The target is a DapH/DapD/GlmU-related protein from Negativicutes: MDGDHMFIRGGHVQHFTPSLIIGDNVSLSEYVHIGCVNHIEIGNNVLMGSKIYITDHNHGVYRGNHPDSPDVPPVKRPLTTGEAVIIEDNVWIGEFCTILPGVTIGYGSIIGSHTTVTHDIPPRCIAVGSPARVIKQWDEEKKAWITVTRK

The starting design is a 78-residue minibinder: GKYQEIDDDDDALIITGYSADDDDDDAVTYRLLPDDDDATSAELEEAFKNADFLELKVKPPSGKPINVNKLVIESLKQ

The site runs along the target's strands from S19 to C36, flanked by loops carrying H5, F7, H15, F16 and P18. The binder's third, fourth and fifth strands pair with the target through backbone hydrogen bonds. Every structure and binding effect here is computed, not measured. Each mutant alters the best binder so far, the working design, and is compared with it.

What happens with L71P, where a fifth-strand leucine packs against target I22 and pairs with its backbone? The mutant underperforms badly in silico. Proline keeps both contacts, but hydrogen bonds from binder V68, K70 and K77 disappear, so its rigid ring may distort the surrounding chain.

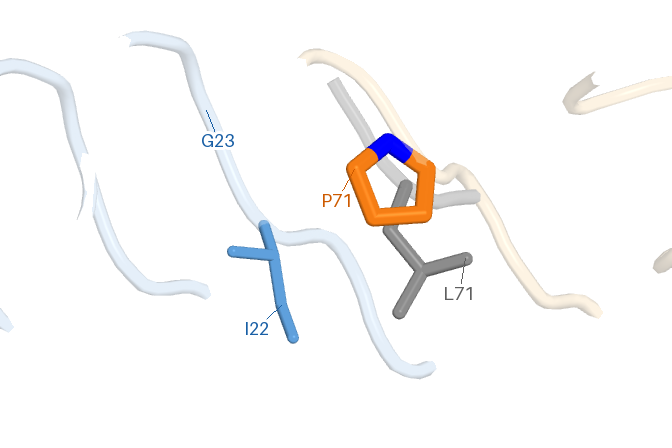
L71P beside target I22 and G23, with the old side chain gray, the new one orange and target residues blue. Only one of the repeated predictions is pictured each time, with dashes for its possible hydrogen bonds; the description keeps to bonds found in a majority of the models.

And V72A, which trims the next residue where it rests on target I21? The predicted result is about even. Alanine only grazes target L20 and I21, suggesting that the valine's packing adds little. V72 stays.

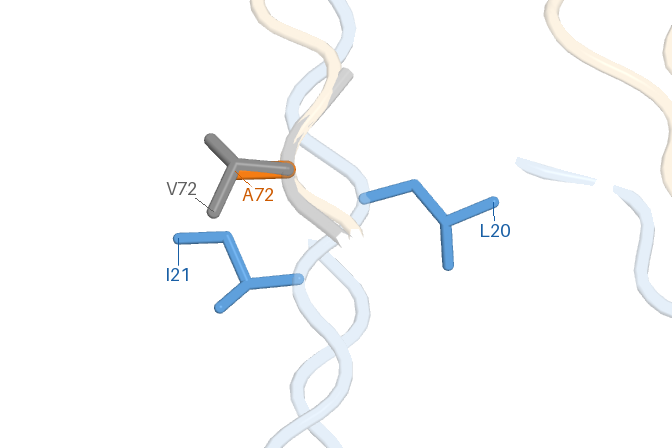
V72A beside target L20 and I21.

How does D24P + F53L + K57D + N67L fare? Loop residue D24 hydrogen-bonds to target H5. In the strands, F53 contacts target M6, F7, G35, C36, V37 and H57, K57 lies against target H33, and N67 skims target N25 to S27.

This mutant outperforms in silico and becomes the working design. P24 hardly reaches target H5, L53 gives up target M6 and H57, and L67 settles against target N25. D57 hydrogen-bonds to target H33 as binder E55 stops doing so. A short carboxylate may suit that histidine better than lysine does, though no single change can take the credit.

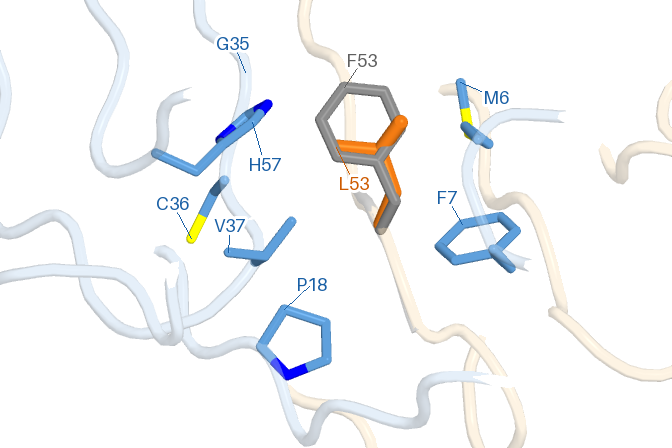
F53L among target M6, F7, P18, G35, C36, V37 and H57.

What of L56H, in the third strand, where leucine contacts target L20 and I34 and pairs with the latter's backbone? It underperforms severely in silico, and no reliable bound arrangement emerges. A polar ring probably fits poorly among these aliphatic side chains.

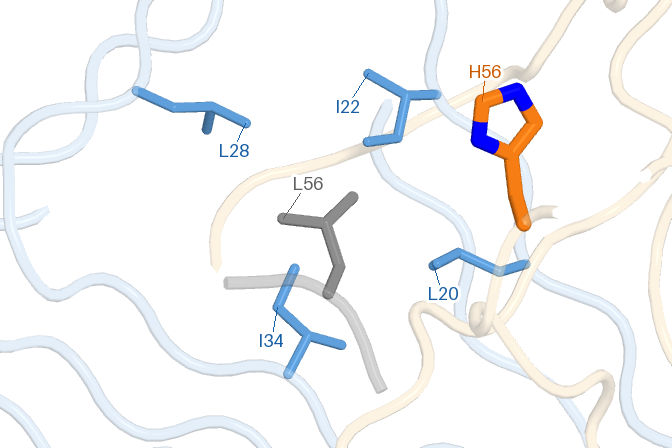
L56H laid onto the earlier pose, with target L20, I22, L28 and I34.

Does L13I matter, at a first-strand position that just brushes target L28? In silico it is level with the working design and is not kept. Isoleucine makes the same faint contact, probably too marginal for branching to count.

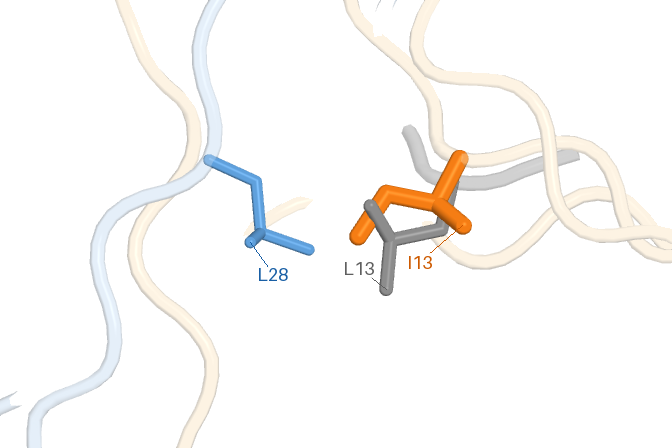
L13I beside target L28.

What comes of D37I + L53F + L67Q + E74I? Loop residue D37 has no lasting target contact, L53 sits in the patch around target F7 and V37, L67 touches target N25, and E74 hydrogen-bonds to target S19. The combination underperforms in silico. I37 stays out of contact, F53 regains target M6 and H57, and Q67 hydrogen-bonds to target N25. However, I74 loses the bond to target S19, and K70 its bond to target D24. Those losses may outweigh the gains, but the effects cannot be separated.

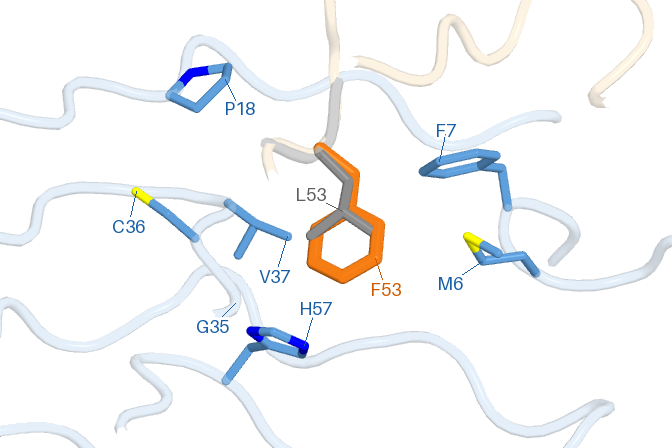
L53F among target M6, F7, P18, G35, C36, V37 and H57.

How about V68Y, where a fourth-strand valine nestles against target I22 and L28? The mutant underperforms by a wide margin in silico. Tyrosine retains the backbone pairing with target N25 and V26 but loses the packing, likely because its ring is too large for the space.

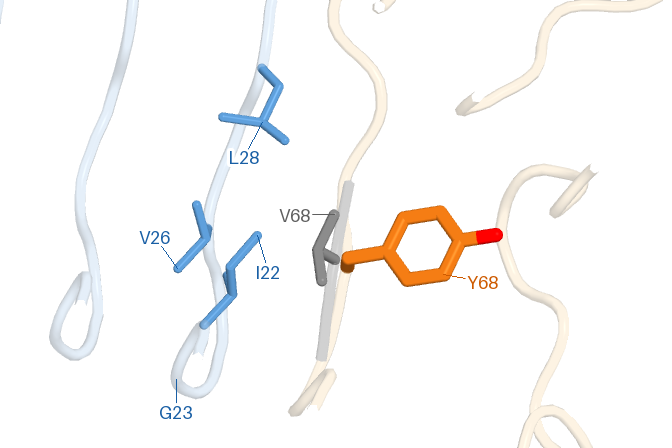
V68Y with target I22, G23, V26 and L28.

What does L54Y + I66L + V68P + S75E do? All four original residues pair with the target's backbone. L54 also rests on target P18, V68 on target I22 and L28, and S75 on target T17 and P18. In silico the mutant greatly underperforms, yielding no dependable pose. Proline lacks the amide hydrogen used in strand pairing, making V68P one plausible cause.

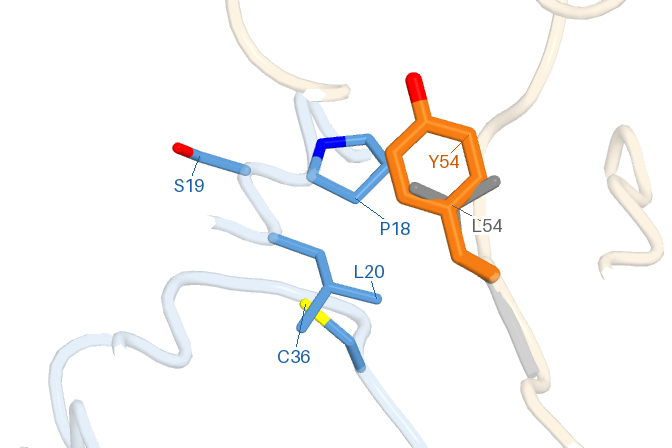
L54Y with target P18, S19, L20 and C36.

And D52S + L54M + K59Y + L71G? D52 touches target F7 and hydrogen-bonds to target H15 and the F16 backbone, while L54, K59 and L71 lie against target P18, Y31 and I22, respectively. This mutant underperforms heavily in silico. M54 adds target L20 and Y59 keeps target Y31, but S52 holds only target F16, and G71 loses steady contact. Binder Y18 and A20 also leave target F7. The shortened side chains at 52 and 71 may both contribute.

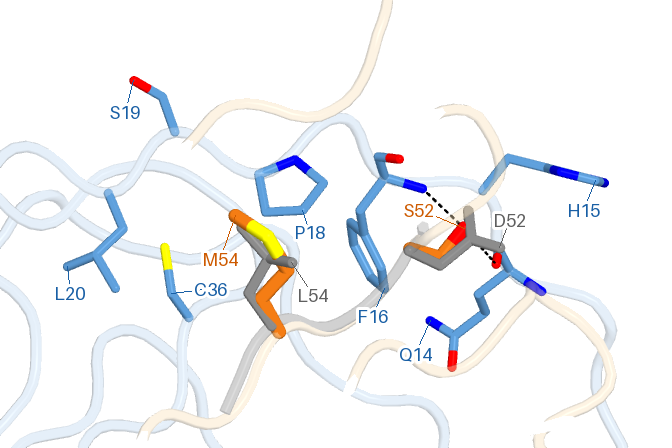
D52S and L54M with target Q14, H15, F16, P18, S19, L20 and C36.

What if L54K alone replaces the leucine that meets target P18 and pairs with target C36? It underperforms sharply in silico. The pose shifts: lysine moves to target F16, binder L56 takes over the old contacts, and target F7 loses several partners. The original nonpolar spot seems unable to accommodate a charge.

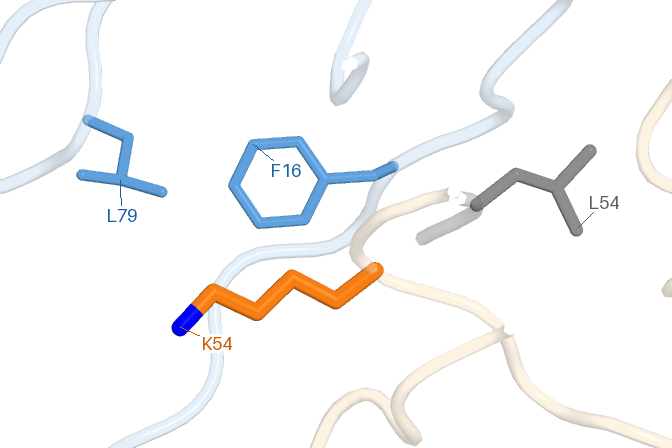
L54K with target F16 and L79, the old binder laid onto the new pose.

How does V72A, trimming the contact with target I21, behave in the current working design? It roughly ties in silico and is set aside. Alanine again skims target L20 and I21, while binder D21 gains a hydrogen bond to target H15. Bulk at 72 appears dispensable.

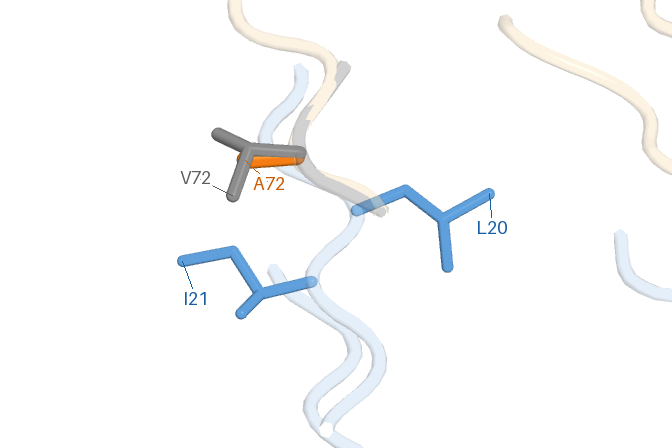
V72A next to target L20 and I21.

What follows from P60A, in the loop after the third strand, where proline leans on target E30? The mutant outperforms in silico and is carried forward as the working design. Alanine touches the same residue, so contacts do not explain the gain. Perhaps a freer backbone lets the strand's end settle more comfortably.

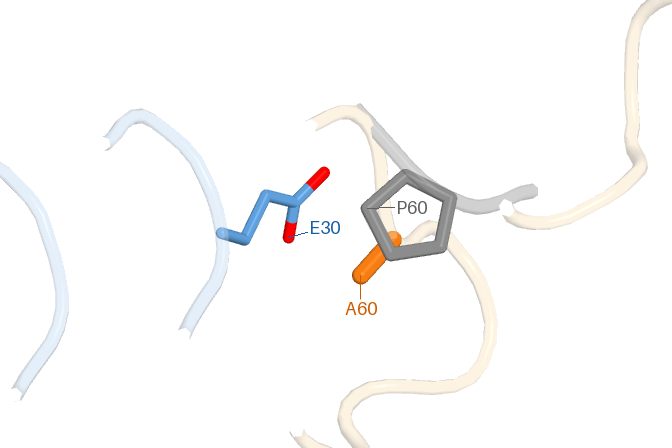
P60A beside target E30.

What about P24V, at another loop proline, this one against target H5? It underperforms drastically in silico, with no trustworthy pose. Aspartate and proline both allow a modelled complex and both suit turns, so the branched valine may disfavor the shape this loop needs.

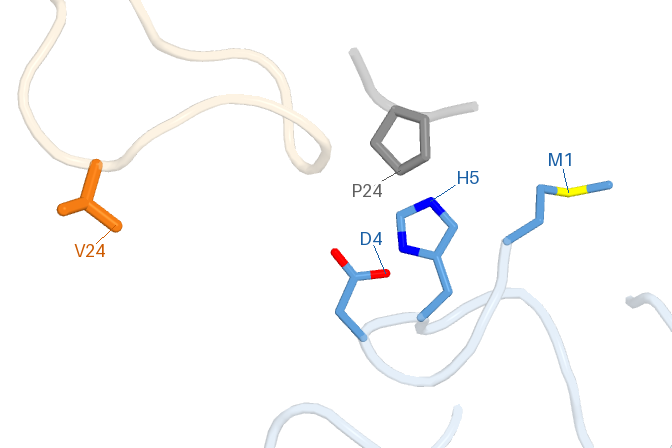
P24V laid onto the earlier pose, with target M1, D4 and H5.

What is the effect of L67E, putting a charge where leucine meets target N25? Predicted performance is essentially unchanged, and leucine remains. Glutamate instead contacts and hydrogen-bonds to target S27, apparently a fair trade on this polar surface.

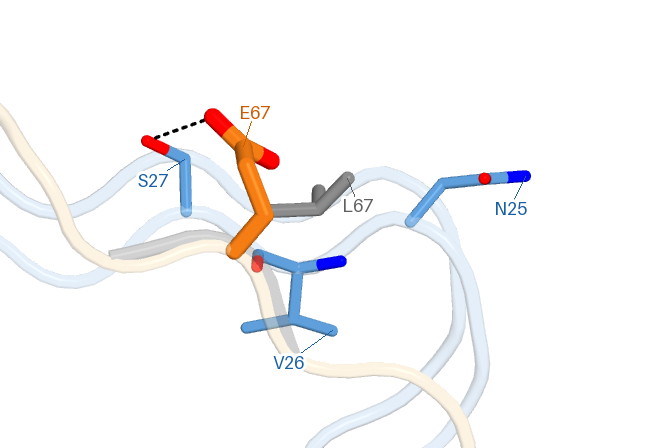
L67E with target N25, V26 and S27.

And I73V, shortening a fifth-strand residue paired with target L20? It matches the working design in silico without replacing it. The pairing persists, and binder L53 picks up target C36. Valine also favors strands, which probably suffices for this backbone role.

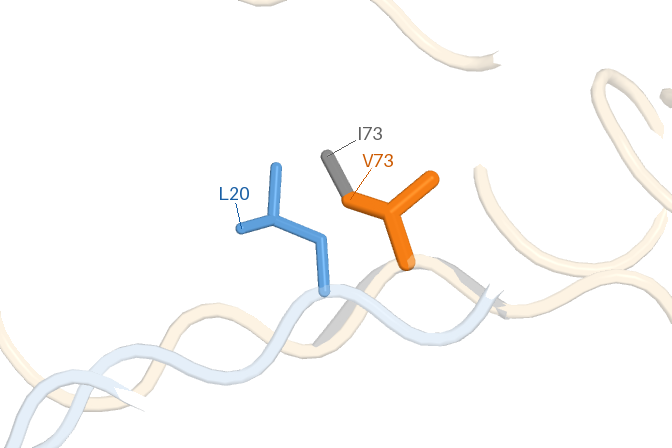
I73V beside target L20.

Where does S19F + D52I + L54I + A60R lead? Binder S19 grazes target F7, D52 hydrogen-bonds to target H15 and F16, L54 meets target P18, and A60 touches target E30. The mutant underperforms steeply in silico. F19 only brushes target D4 to M6, I54 preserves its contacts, and R60 adds target S29 and a hydrogen bond to target S50. I52 lies on target M6 and F7 without either hydrogen bond, and binder Y18 and A20 leave target F7. Losing the aspartate is a likely but unisolated cause.

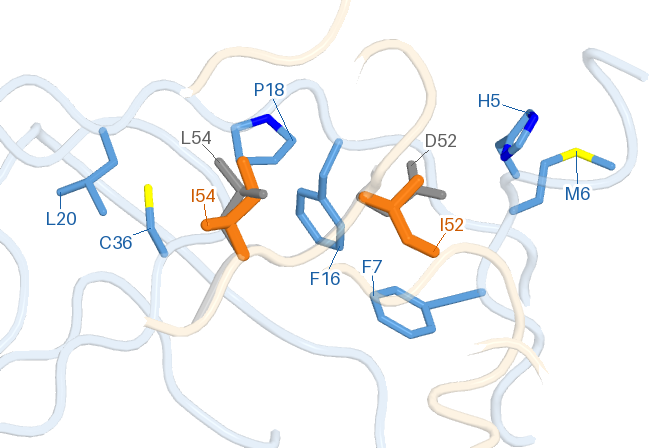
D52I and L54I with target H5, M6, F7, F16, P18, L20 and C36.

How does L54V do, with a smaller side chain where leucine meets target P18? It comes out about equal in silico and is not adopted. Valine keeps that contact and the pairing with target C36, while binder I73 gains packing against target L20. A compact nonpolar residue seems sufficient.

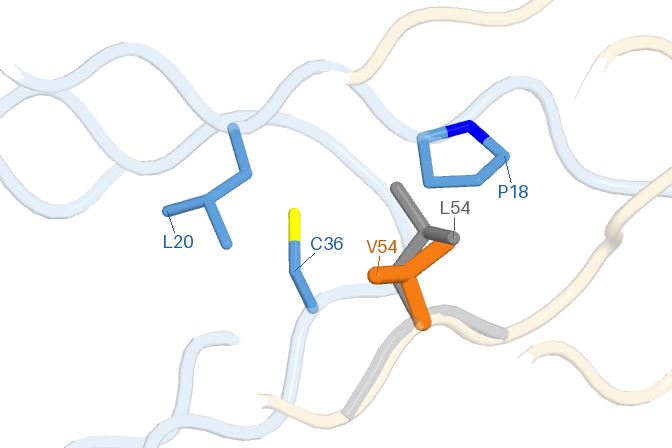
L54V with target P18, L20 and C36.

What happens with L56I, reshaping the side chain against target L20 and I34? The prediction is much the same, so leucine stays. Isoleucine preserves both packing and backbone pairing, presumably because, unlike histidine, it remains aliphatic.

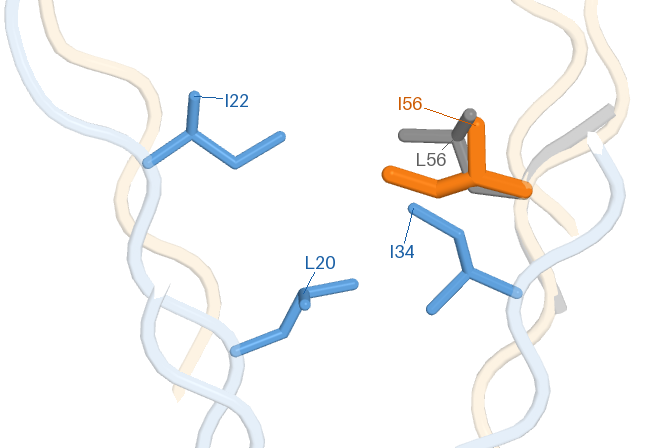
L56I with target L20, I22 and I34.

The best design overall carries D24P + F53L + K57D + P60A + N67L, outperforms the start in silico and has a confidently predicted interface: GKYQEIDDDDDALIITGYSADDDPDDAVTYRLLPDDDDATSAELEEAFKNADLLELDVKAPSGKPILVNKLVIESLKQ

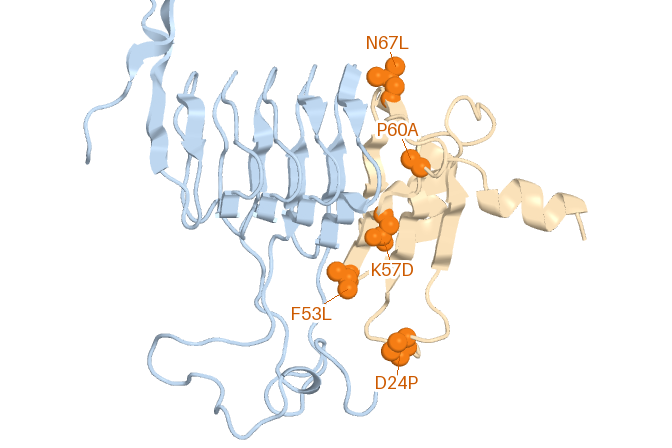
The final complex, with the target pale blue, the binder pale orange and side chains that differ from the start as orange spheres.

The predictions favor a binder that pairs its strands with the target's backbone and covers the nonpolar side chains there with modest aliphatic ones. That means leucine or valine at 54 against target P18, leucine or isoleucine at 56 against target L20 and I34, valine at 68 against target I22 and L28, and leucine at 71. Binder V58 also packs and pairs, though no mutant tests it.

Around this core, the favored design has aspartates at 52 and 57 facing target H15 and H33, and leucine at 53 on target F7, all assessed only in combinations. In the loops, the predictions prefer alanine to proline at 60 and proline to valine at 24, while positions 13, 67, 72 and 73 allow some latitude. They argue against lysine at 54, histidine at 56, a bulky ring at 68 and proline at 71.